# Redesigning a minibinder for a rust fungus OTU protein, one step at a time

One lysine stands out on this target: a positive charge at the start of a strand, with greasy side chains nearby. The target is an OTU domain-containing protein from the fungus Puccinia sorghi, and the binder is a small helical protein. Every structure and binding effect below was calculated, not measured.

Target sequence: MIPPIHIPKFHKFAIEQGALIKQLPEFIKLHVKMVIDVKADGHCRYRVVAHALGRGEESYMEIRKQLHAEINKQREFYCKENTFAKIDQTLASIYPTPSEPVGTKHWMSMPSMGEAMANAFESPVFYFSPSHSQSCFPHFCWPKESPAIYIVFLPKTHHFVYLMIMKGPYEFPTPRYLNNWEKSANKEALGPNYTPQTSRRPTIERNVTFNKPQISDHVIYASNFNLCENDKIS

Starting binder sequence: NEDVEIVAEHMRRSGVLRARGLAKAAGVKDHKKVIKKVQKAVEEIINDKDIETVEEAMDKIEDAVEDIVEEAAAQ

Backbone model:
Amino acid sequence: MIPPIHIPKFHKFAIEQGALIKQLPEFIKLHVKMVIDVKADGHCRYRVVAHALGRGEESYMEIRKQLHAEINKQREFYCKENTFAKIDQTLASIYPTPSEPVGTKHWMSMPSMGEAMANAFESPVFYFSPSHSQSCFPHFCWPKESPAIYIVFLPKTHHFVYLMIMKGPYEFPTPRYLNNWEKSANKEALGPNYTPQTSRRPTIERNVTFNKPQISDHVIYASNFNLCENDKIS
Amino acid sequence: NEDVEIVAEHMRRSGVLRARGLAKAAGVKDHKKVIKKVQKAVEEIINDKDIETVEEAMDKIEDAVEDIVEEAAAQ
């Protein structure tokens, strides 16, 4: 006999989670504690970030403002690195007037935006999708002890969601970062124990092979964030 | 309902995956005993009428796995 789930509230949440979990890339599913959904509008990427930072998803305009300020503050960096094809169009789309609808024409590639988000919020951004996944790390500082930003693109509904990850340790499948990060990051962002290595280009977006985490500082870094709560005992 | 069973199976598989990782990190010798205890605890959580949210259920699974592994590592 299969025991049923009897509580209506739990049954409702299970239906919503089941529908979201089905859409996740297969390689991350078992590491996910819960999918956090946000309002499906032109602001959903920023709602996810606002939630991840503990500000609540309705703080999405403050996220857009901070990101806009970051890109302006470090404009020369983003231009030199060609992070955005048309940086002024990017800036206009990030902080539009409230009276204008946000169309898909003004939506930017999440991988490029992920780098600016990592810089603006001084936190790792782990981006996942069925076709492409990428880790973005701050270029100008070592990451704060704030939670990493886990964001997933769900192509069937053209929607972004936040991931709550099961507590550590290690073996969370951290996506590769862009080869240029090591070349572009300053000394503080690389950390005190960084040793230069032969960098490898990320597998092209069609290659979604994402196995166990590579031996790298970023695997240790992700594990440290997951273990910080345990350090408060004793 | 299929979505409910998807979440229940996700809870079972995620609990086992986490138990294996923690047991390995803690140097536990008898992984099979740990996994068996975790599977039992997960089933109890899935069927707990007092749990109102998926987040609460997953929190309890994380705690149960940690407790079971810590107990096993102390031996």

That lysine is the target's Lys33. In the starting model, the binder's Asp59 and Glu62, both on helix 3, form salt bridges with it. Helix 1 of the binder lies along the target's Ile15, Ile21 and Leu30, and its Arg18 hydrogen-bonds to the backbone of Lys167 and Gly168. A binder loop and the start of helix 3 cover Phe10 and Phe13. Each step changes the best design so far, called the reference.

Step 1. Q: If you can, please tell me: with the Glu55Tyr and Glu66Tyr variant, is the binder predicted to become less sticky toward the target?
A: No, about equally sticky by prediction, so the reference stays. Both mutations are on helix 3. Glu55 packs against the target's Met34 and Met164; Tyr55 keeps both and adds Lys33. Glu66 only grazes Lys167, and Tyr66 has no lasting contact. Arg18 loses its hydrogen bond to Gly168, which may offset the tyrosine's extra packing.

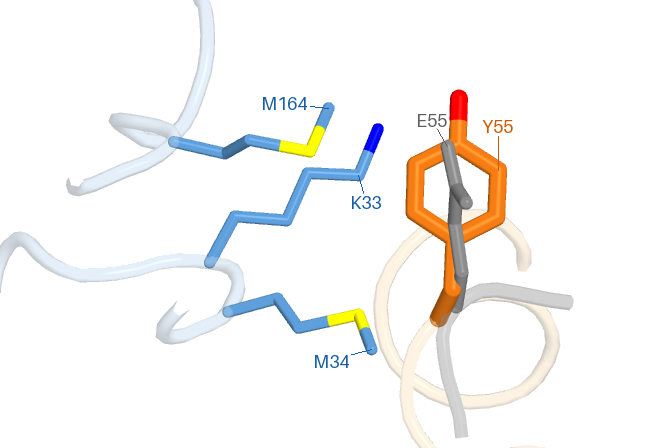
Glu55Tyr beside the target's Lys33, Met34 and Met164, with the old side chain in gray, the new one in orange and target residues in blue. Each close-up shows one of several predicted models, with close polar atoms joined by dashes; the text counts only contacts that most of the models share.

Step 2. Q: Is the His10Asp and Glu66Ala variant predicted to be a stronger binder?
A: No, it's a much weaker binder by prediction, and the reference stays. On helix 1, His10 packs on the target's Ile21 and hydrogen-bonds to the backbone of Lys29 and Val32. Glu66 has only a faint touch on Lys167. The variant's docked position is too uncertain to read new contacts. Aspartate is smaller and negatively charged, so it probably can't replace histidine's packing.

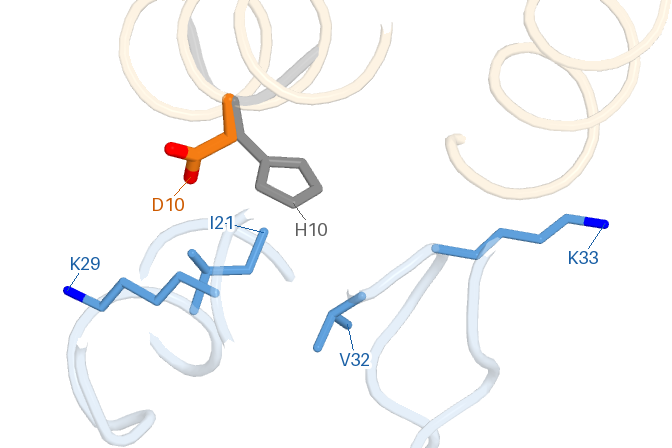
His10Asp laid onto the earlier design's pose, near the target's Ile21, Lys29 and Val32.

Step 3. Q: Predicted gain, loss or no change from Ser14Arg, Ile51Leu, Thr53Ala and Asp59Ser?
A: A large predicted loss; the reference stays. Ser14, on helix 1, hydrogen-bonds to the backbone of the target's Leu30. In the loop, Ile51 packs on Phe10 and Thr53 on Phe13, while Asp59 on helix 3 pairs with Lys33. The model gives no reliable placement for the replacements. Serine has no charge to offer Lys33, a plausible part of the loss, but four mutations share it.

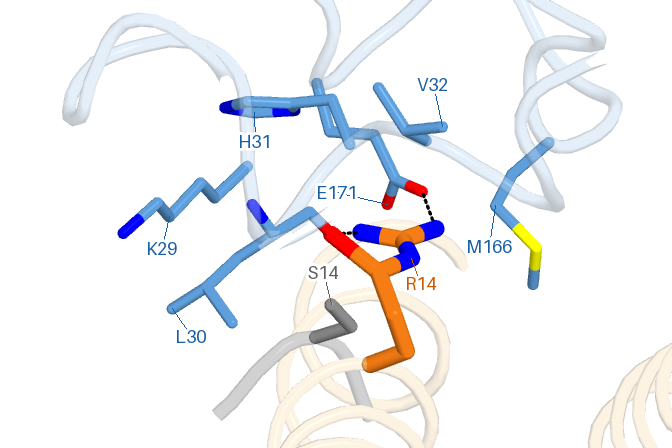
Ser14Arg near the target's Lys29, Leu30, His31 and Val32.

Step 4. Q: Do Arg18Glu, Asn47Thr, Asp59Gln and Glu66Arg make this binder a weaker predicted binder of the target?
A: Yes, far weaker by prediction, so none is carried forward. Arg18 packs on the target's Lys167 and hydrogen-bonds to the backbone there and at Gly168. Asp59 holds its salt bridge with Lys33, Glu66 is marginal, and Asn47 on helix 2 touches nothing steadily. The new contacts can't be trusted. Glutamine, like serine before it, is neutral, so losing the charge opposite Lys33 may matter.

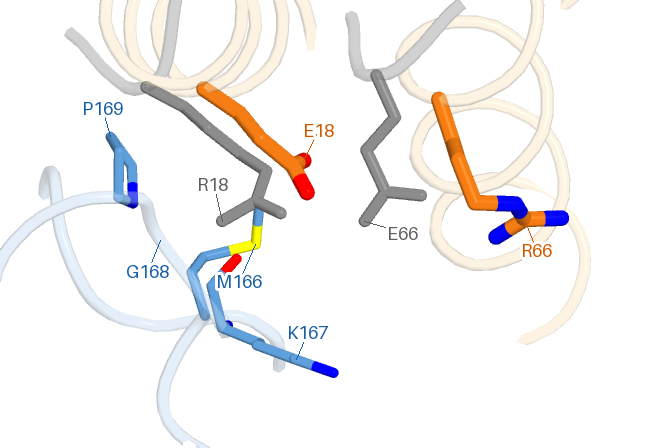
Arg18Glu and Glu66Arg near the target's Met166, Lys167, Gly168 and Pro169.

Step 5. Q: Would Glu52Val and Asp63Glu help or hurt the predicted interaction with the target?
A: Neither, really: predicted binding is about the same, and the reference stays. Loop residue Glu52 makes only light contact with the target's Lys9, Phe10 and Phe13, whereas Val52 packs on Lys9. Residue 63, on helix 3, has no steady contact before or after. Arg18 also gains packing on Met166. Valine's small nonpolar surface perhaps adds little beside a charged lysine.

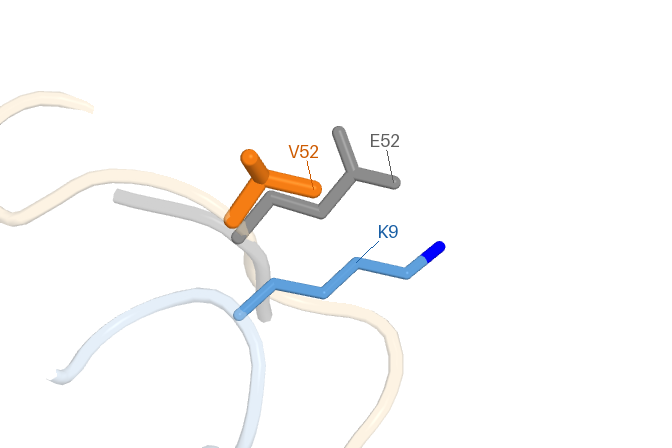
Glu52Val beside the target's Lys9.

Step 6. Q: Judge the Asp50Met and Ala57Ile variant: does predicted binding to the target drop?
A: No, it holds roughly steady, and the reference stays. Loop residue 50 has no steady contact either way. On helix 3, Ala57 already packs on the target's Phe10, and so does Ile57. Meanwhile Val4 lets go of His11 and Ile51 of Phe10. The bulkier isoleucine may simply take over greasy contact that Ile51 had been making.

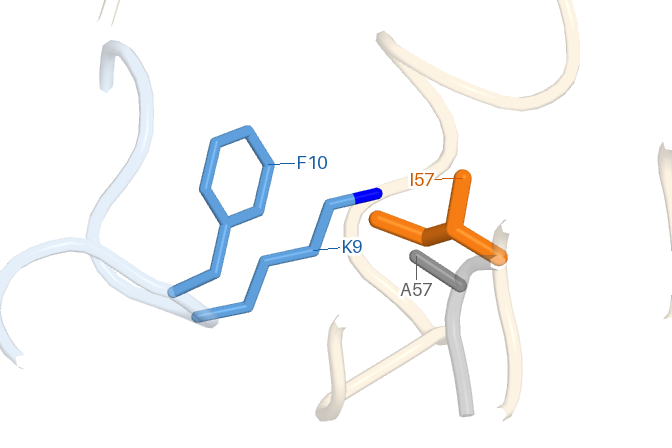
Ala57Ile beside the target's Lys9 and Phe10.

Step 7. Q: If you can, please tell me: with the Glu55Gln and Glu62Ala variant, is the binder predicted to become less sticky toward the target?
A: No, about equally sticky by prediction; the reference stays. Gln55 packs on the target's Met34 and Met164 just as Glu55 does. Ala62 gives up much more: the salt bridge with Lys33, packing there and on Lys167, and a hydrogen bond to Lys167's backbone, leaving a light touch on Met166. His10 also loses its bond to Lys29. Asp59 may still supply enough negative charge for Lys33.

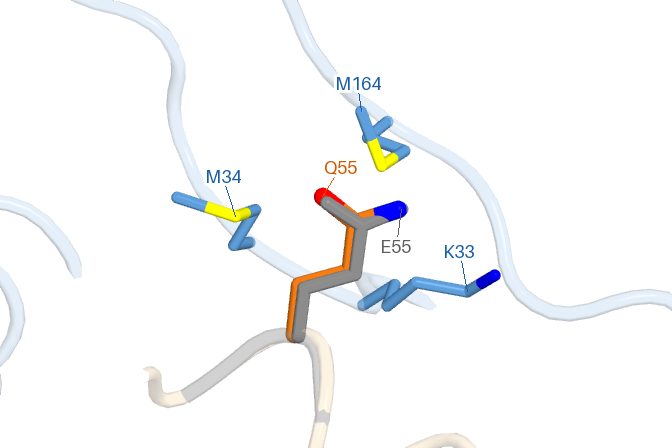
Glu55Gln near the target's Lys33, Met34 and Met164, with the old binder laid onto the new pose.

Step 8. Q: Is the His10Tyr and Glu52Arg variant predicted to be a stronger binder?
A: No, it's a weaker binder by prediction, and the reference stays. His10 starts with packing on the target's Ile21 and hydrogen bonds to the backbone of Lys29 and Val32; Glu52 has only light loop contacts. The variant's pose is too unsure to show what replaces them. Tyrosine is larger than histidine and may not fit the same space.

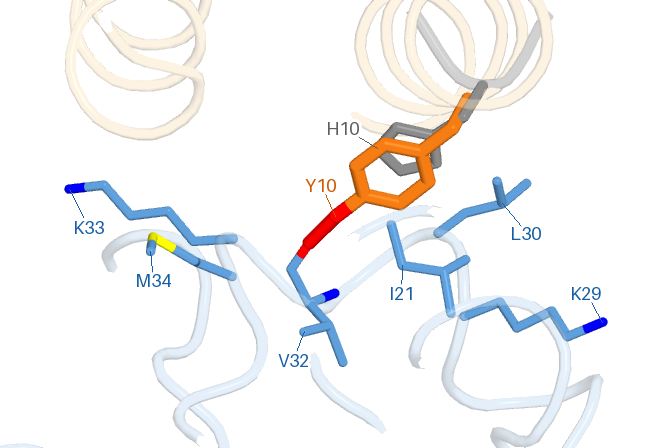
His10Tyr near the target's Ile21, Lys29, Leu30 and Val32.

Step 9. Q: Predicted gain, loss or no change from Leu17Phe and Thr53Val?
A: A large predicted gain, and both mutations enter the reference. On helix 1, Leu17 packs on the target's Leu30; Phe17 keeps that, adds His31 and Tyr170, and forms a backbone hydrogen bond to Tyr170. Residue 53 packs on Phe13 either way. Some contacts of Val4, His10 and Ser14 disappear. Phenylalanine's broad aromatic ring probably suits Tyr170 and His31, though the pair was tested together.

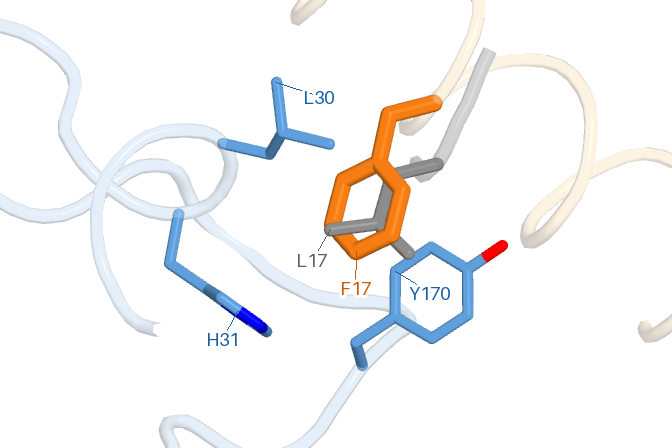
Leu17Phe beside the target's Leu30, His31 and Tyr170.

Step 10. Q: Do Ser14Lys, Arg18Leu, Arg20Lys and Lys49Glu make this binder a weaker predicted binder of the target?
A: Yes, far weaker by prediction; the reference stays. Lys14 gains packing on the target's Leu30 and Met166 and a hydrogen bond to Val32's backbone, but His10 loses its own bond there. Leu18 drops arginine's hydrogen bonds to Lys167 and Gly168 and makes only loose contacts. Residues 20 and 49 stay marginal. Leucine's side chain can't hydrogen-bond, which likely contributes.

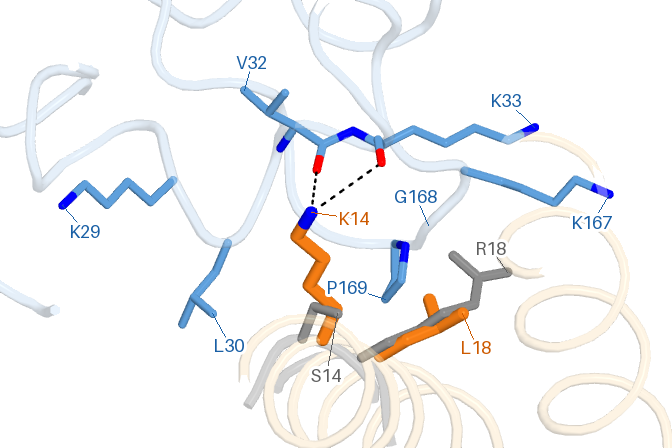
Arg18Leu and Ser14Lys near the target's Leu30, Val32, Lys167 and Gly168.

Step 11. Q: Would Ile6Val, Val7Ser, Gly15Ala and Glu62Arg help or hurt the predicted interaction with the target?
A: Help: predicted binding improves, and all four join the reference. On helix 1, Val6 keeps Ile6's packing on the target's Gly18 but loses Lys22, while residue 7 trades Gln17 for Ala14. Residue 15 touches nothing. Arg62 replaces a salt bridge with like charge near Lys33. The whole binder shifts slightly, and the contacts don't clearly explain the gain.

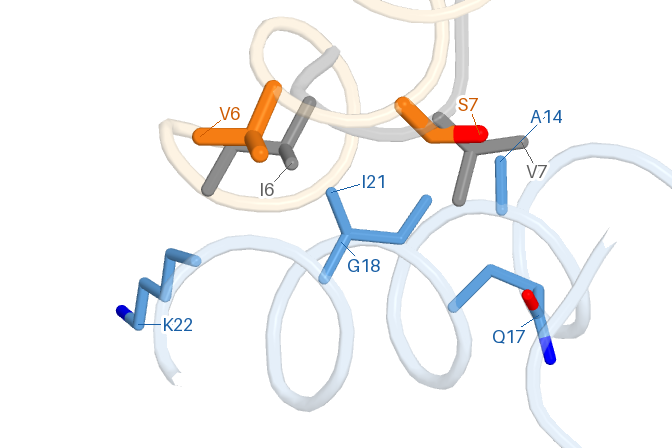
Val7Ser and Ile6Val near the target's Ala14, Gln17, Gly18 and Ile21.

Step 12. Q: Judge the Ser7Val and Gly21Ala variant: does predicted binding to the target drop?
A: Yes, it drops sharply, and the reference stays. Val7 regains packing on the target's Gln17 while keeping Ala14. Gly21, also on helix 1, makes a backbone hydrogen bond to Tyr170; Ala21 packs on that tyrosine instead, and Phe17's backbone bond to it goes too. Alanine's added bulk may disturb this close contact, but Ser7Val could share the blame.

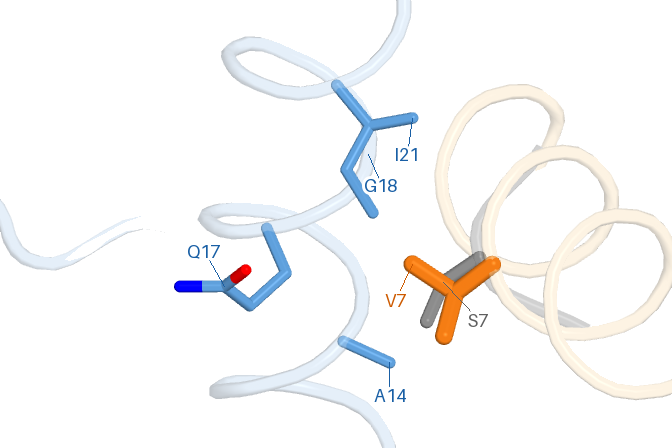
Ser7Val near the target's Ala14, Gln17, Gly18 and Ile21.

Step 13. Q: If you can, please tell me: with the Ser7Val, Ala8Val, Lys49Glu and Val53Thr variant, is the binder predicted to become less sticky toward the target?
A: Yes, less sticky by prediction, so the reference stays. Val7 again adds Gln17 to its packing on the target's Ala14. Residues 8 and 49 have no steady contact before or after, and Thr53 still packs on Phe13. Glu55 loses Met164. These modest shifts don't account for the drop, and no single mutation can be blamed.

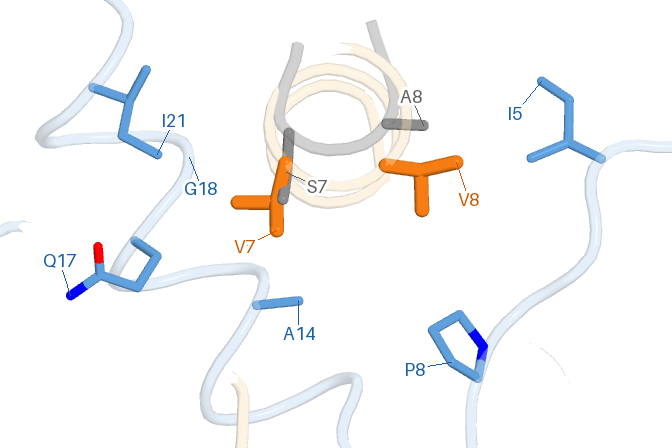
Ser7Val and Ala8Val near the target's Ile5, Pro8, Ala14 and Gln17.

Step 14. Q: Is the Val53Thr and Glu55Arg variant predicted to be a stronger binder?
A: Yes, stronger by prediction, and both mutations join the reference. Thr53 now only brushes the target's Phe10 and Phe13. Glu55 has a salt bridge with Lys33 and packing on Met34 and Met164; Arg55 keeps just Met34. Val4, Phe17 and Arg18 each lose a contact as well. On paper that looks like a worse interface, so the contacts don't explain the gain.

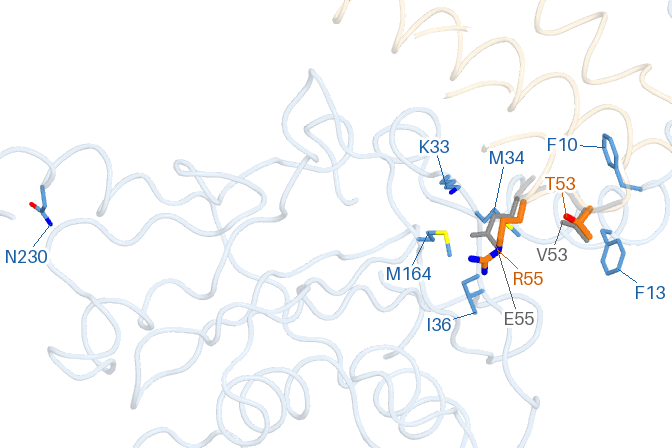
Glu55Arg and Val53Thr near the target's Phe10, Phe13, Lys33 and Met34.

Step 15. Q: Predicted gain, loss or no change from Thr53Phe and Met58Asp?
A: A large predicted loss; the reference stays. Phe53 packs firmly on the target's Phe13, where Thr53 barely reaches. On helix 3, Met58 packs on Lys33; Asp58 does too and adds a salt bridge. Val4 and Phe17 even recover contacts. Aspartate gives up methionine's large nonpolar surface, perhaps a poor trade even with the new charge pair.

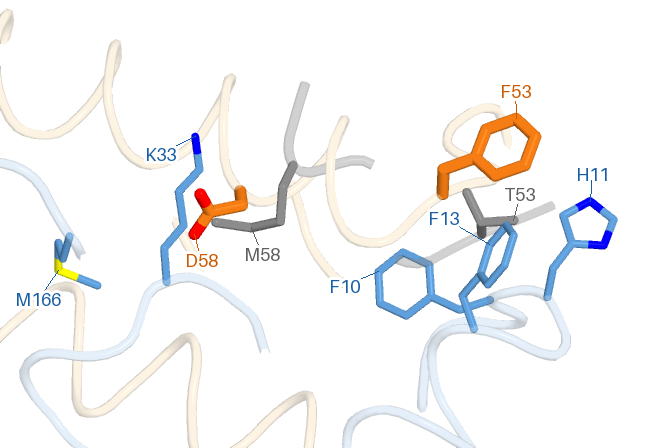
Thr53Phe and Met58Asp near the target's Phe10, Phe13 and Lys33.

Step 16. Q: Do Asn1Phe and Met58Asp make this binder a weaker predicted binder of the target?
A: Yes, far weaker by prediction, and the reference stays. Asn1, in the loop before helix 1, packs on the target's Ile15, but Phe1 finds no steady contact. Asp58 still packs on Lys33, this time without a salt bridge, and Val4 gains Ala14. Again a nonpolar side chain gives way to a small charged one, which may cost more than it brings.

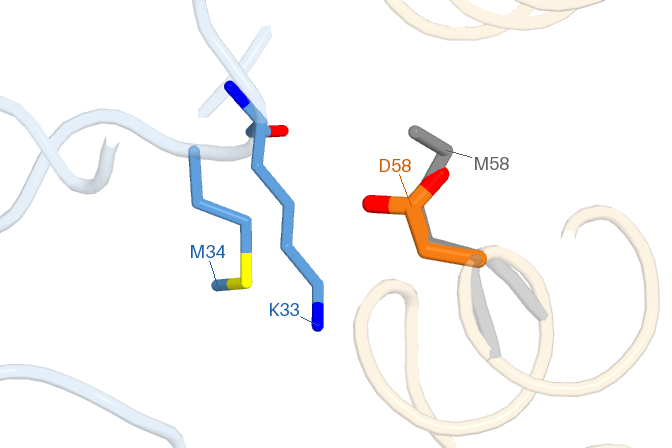
Met58Asp near the target's Lys33 and Met34, with the old binder laid onto the new pose.

The best design is therefore the one from step 14, predicted to bind far better than the start. It carries Ile6Val, Val7Ser, Gly15Ala, Leu17Phe, Glu55Arg and Glu62Arg, with residue 53 back to threonine.

Final binder sequence: NEDVEVSAEHMRRSAVFRARGLAKAAGVKDHKKVIKKVQKAVEEIINDKDIETVREAMDKIRDAVEDIVEEAAAQ

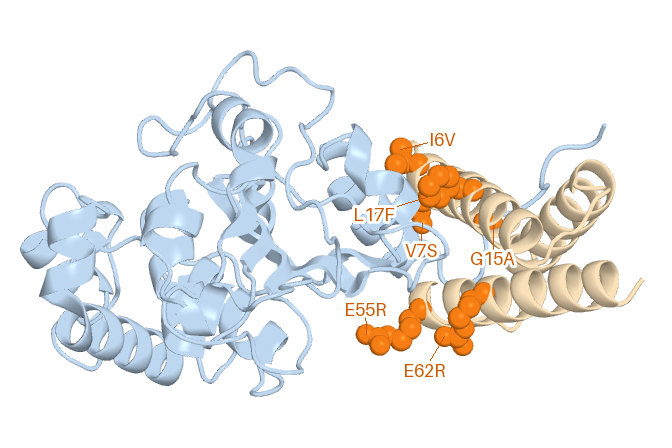
The whole final complex, target in pale blue and binder in pale orange, with side chains that differ from the start as orange spheres.

What does this target want from a binder? The predictions favor a large aromatic at position 17, against the target's Leu30, His31 and Tyr170. They favor keeping His10, since both replacements came with losses, and Arg18, whose side chain hydrogen-bonds to the backbone near Lys167. Gly21 seems best left small beside Tyr170, on the evidence of one paired test.

Around Lys33, placement appears to matter more than the amount of negative charge. Asp59 looks worth keeping, as both neutral replacements appeared in large losses. Positions 55 and 62 are forgiving and even accept arginine in improved designs. Position 58 favors nonpolar methionine; aspartate there accompanied two large losses.

The predictions also advise against lysine or arginine at 14, and against alanine or phenylalanine at 53, where threonine and valine both appear in good designs. Serine at 7 looks preferable to valine in the later designs. Most of these mutations were tested in company, so each lesson is a lead to test alone, not a rule.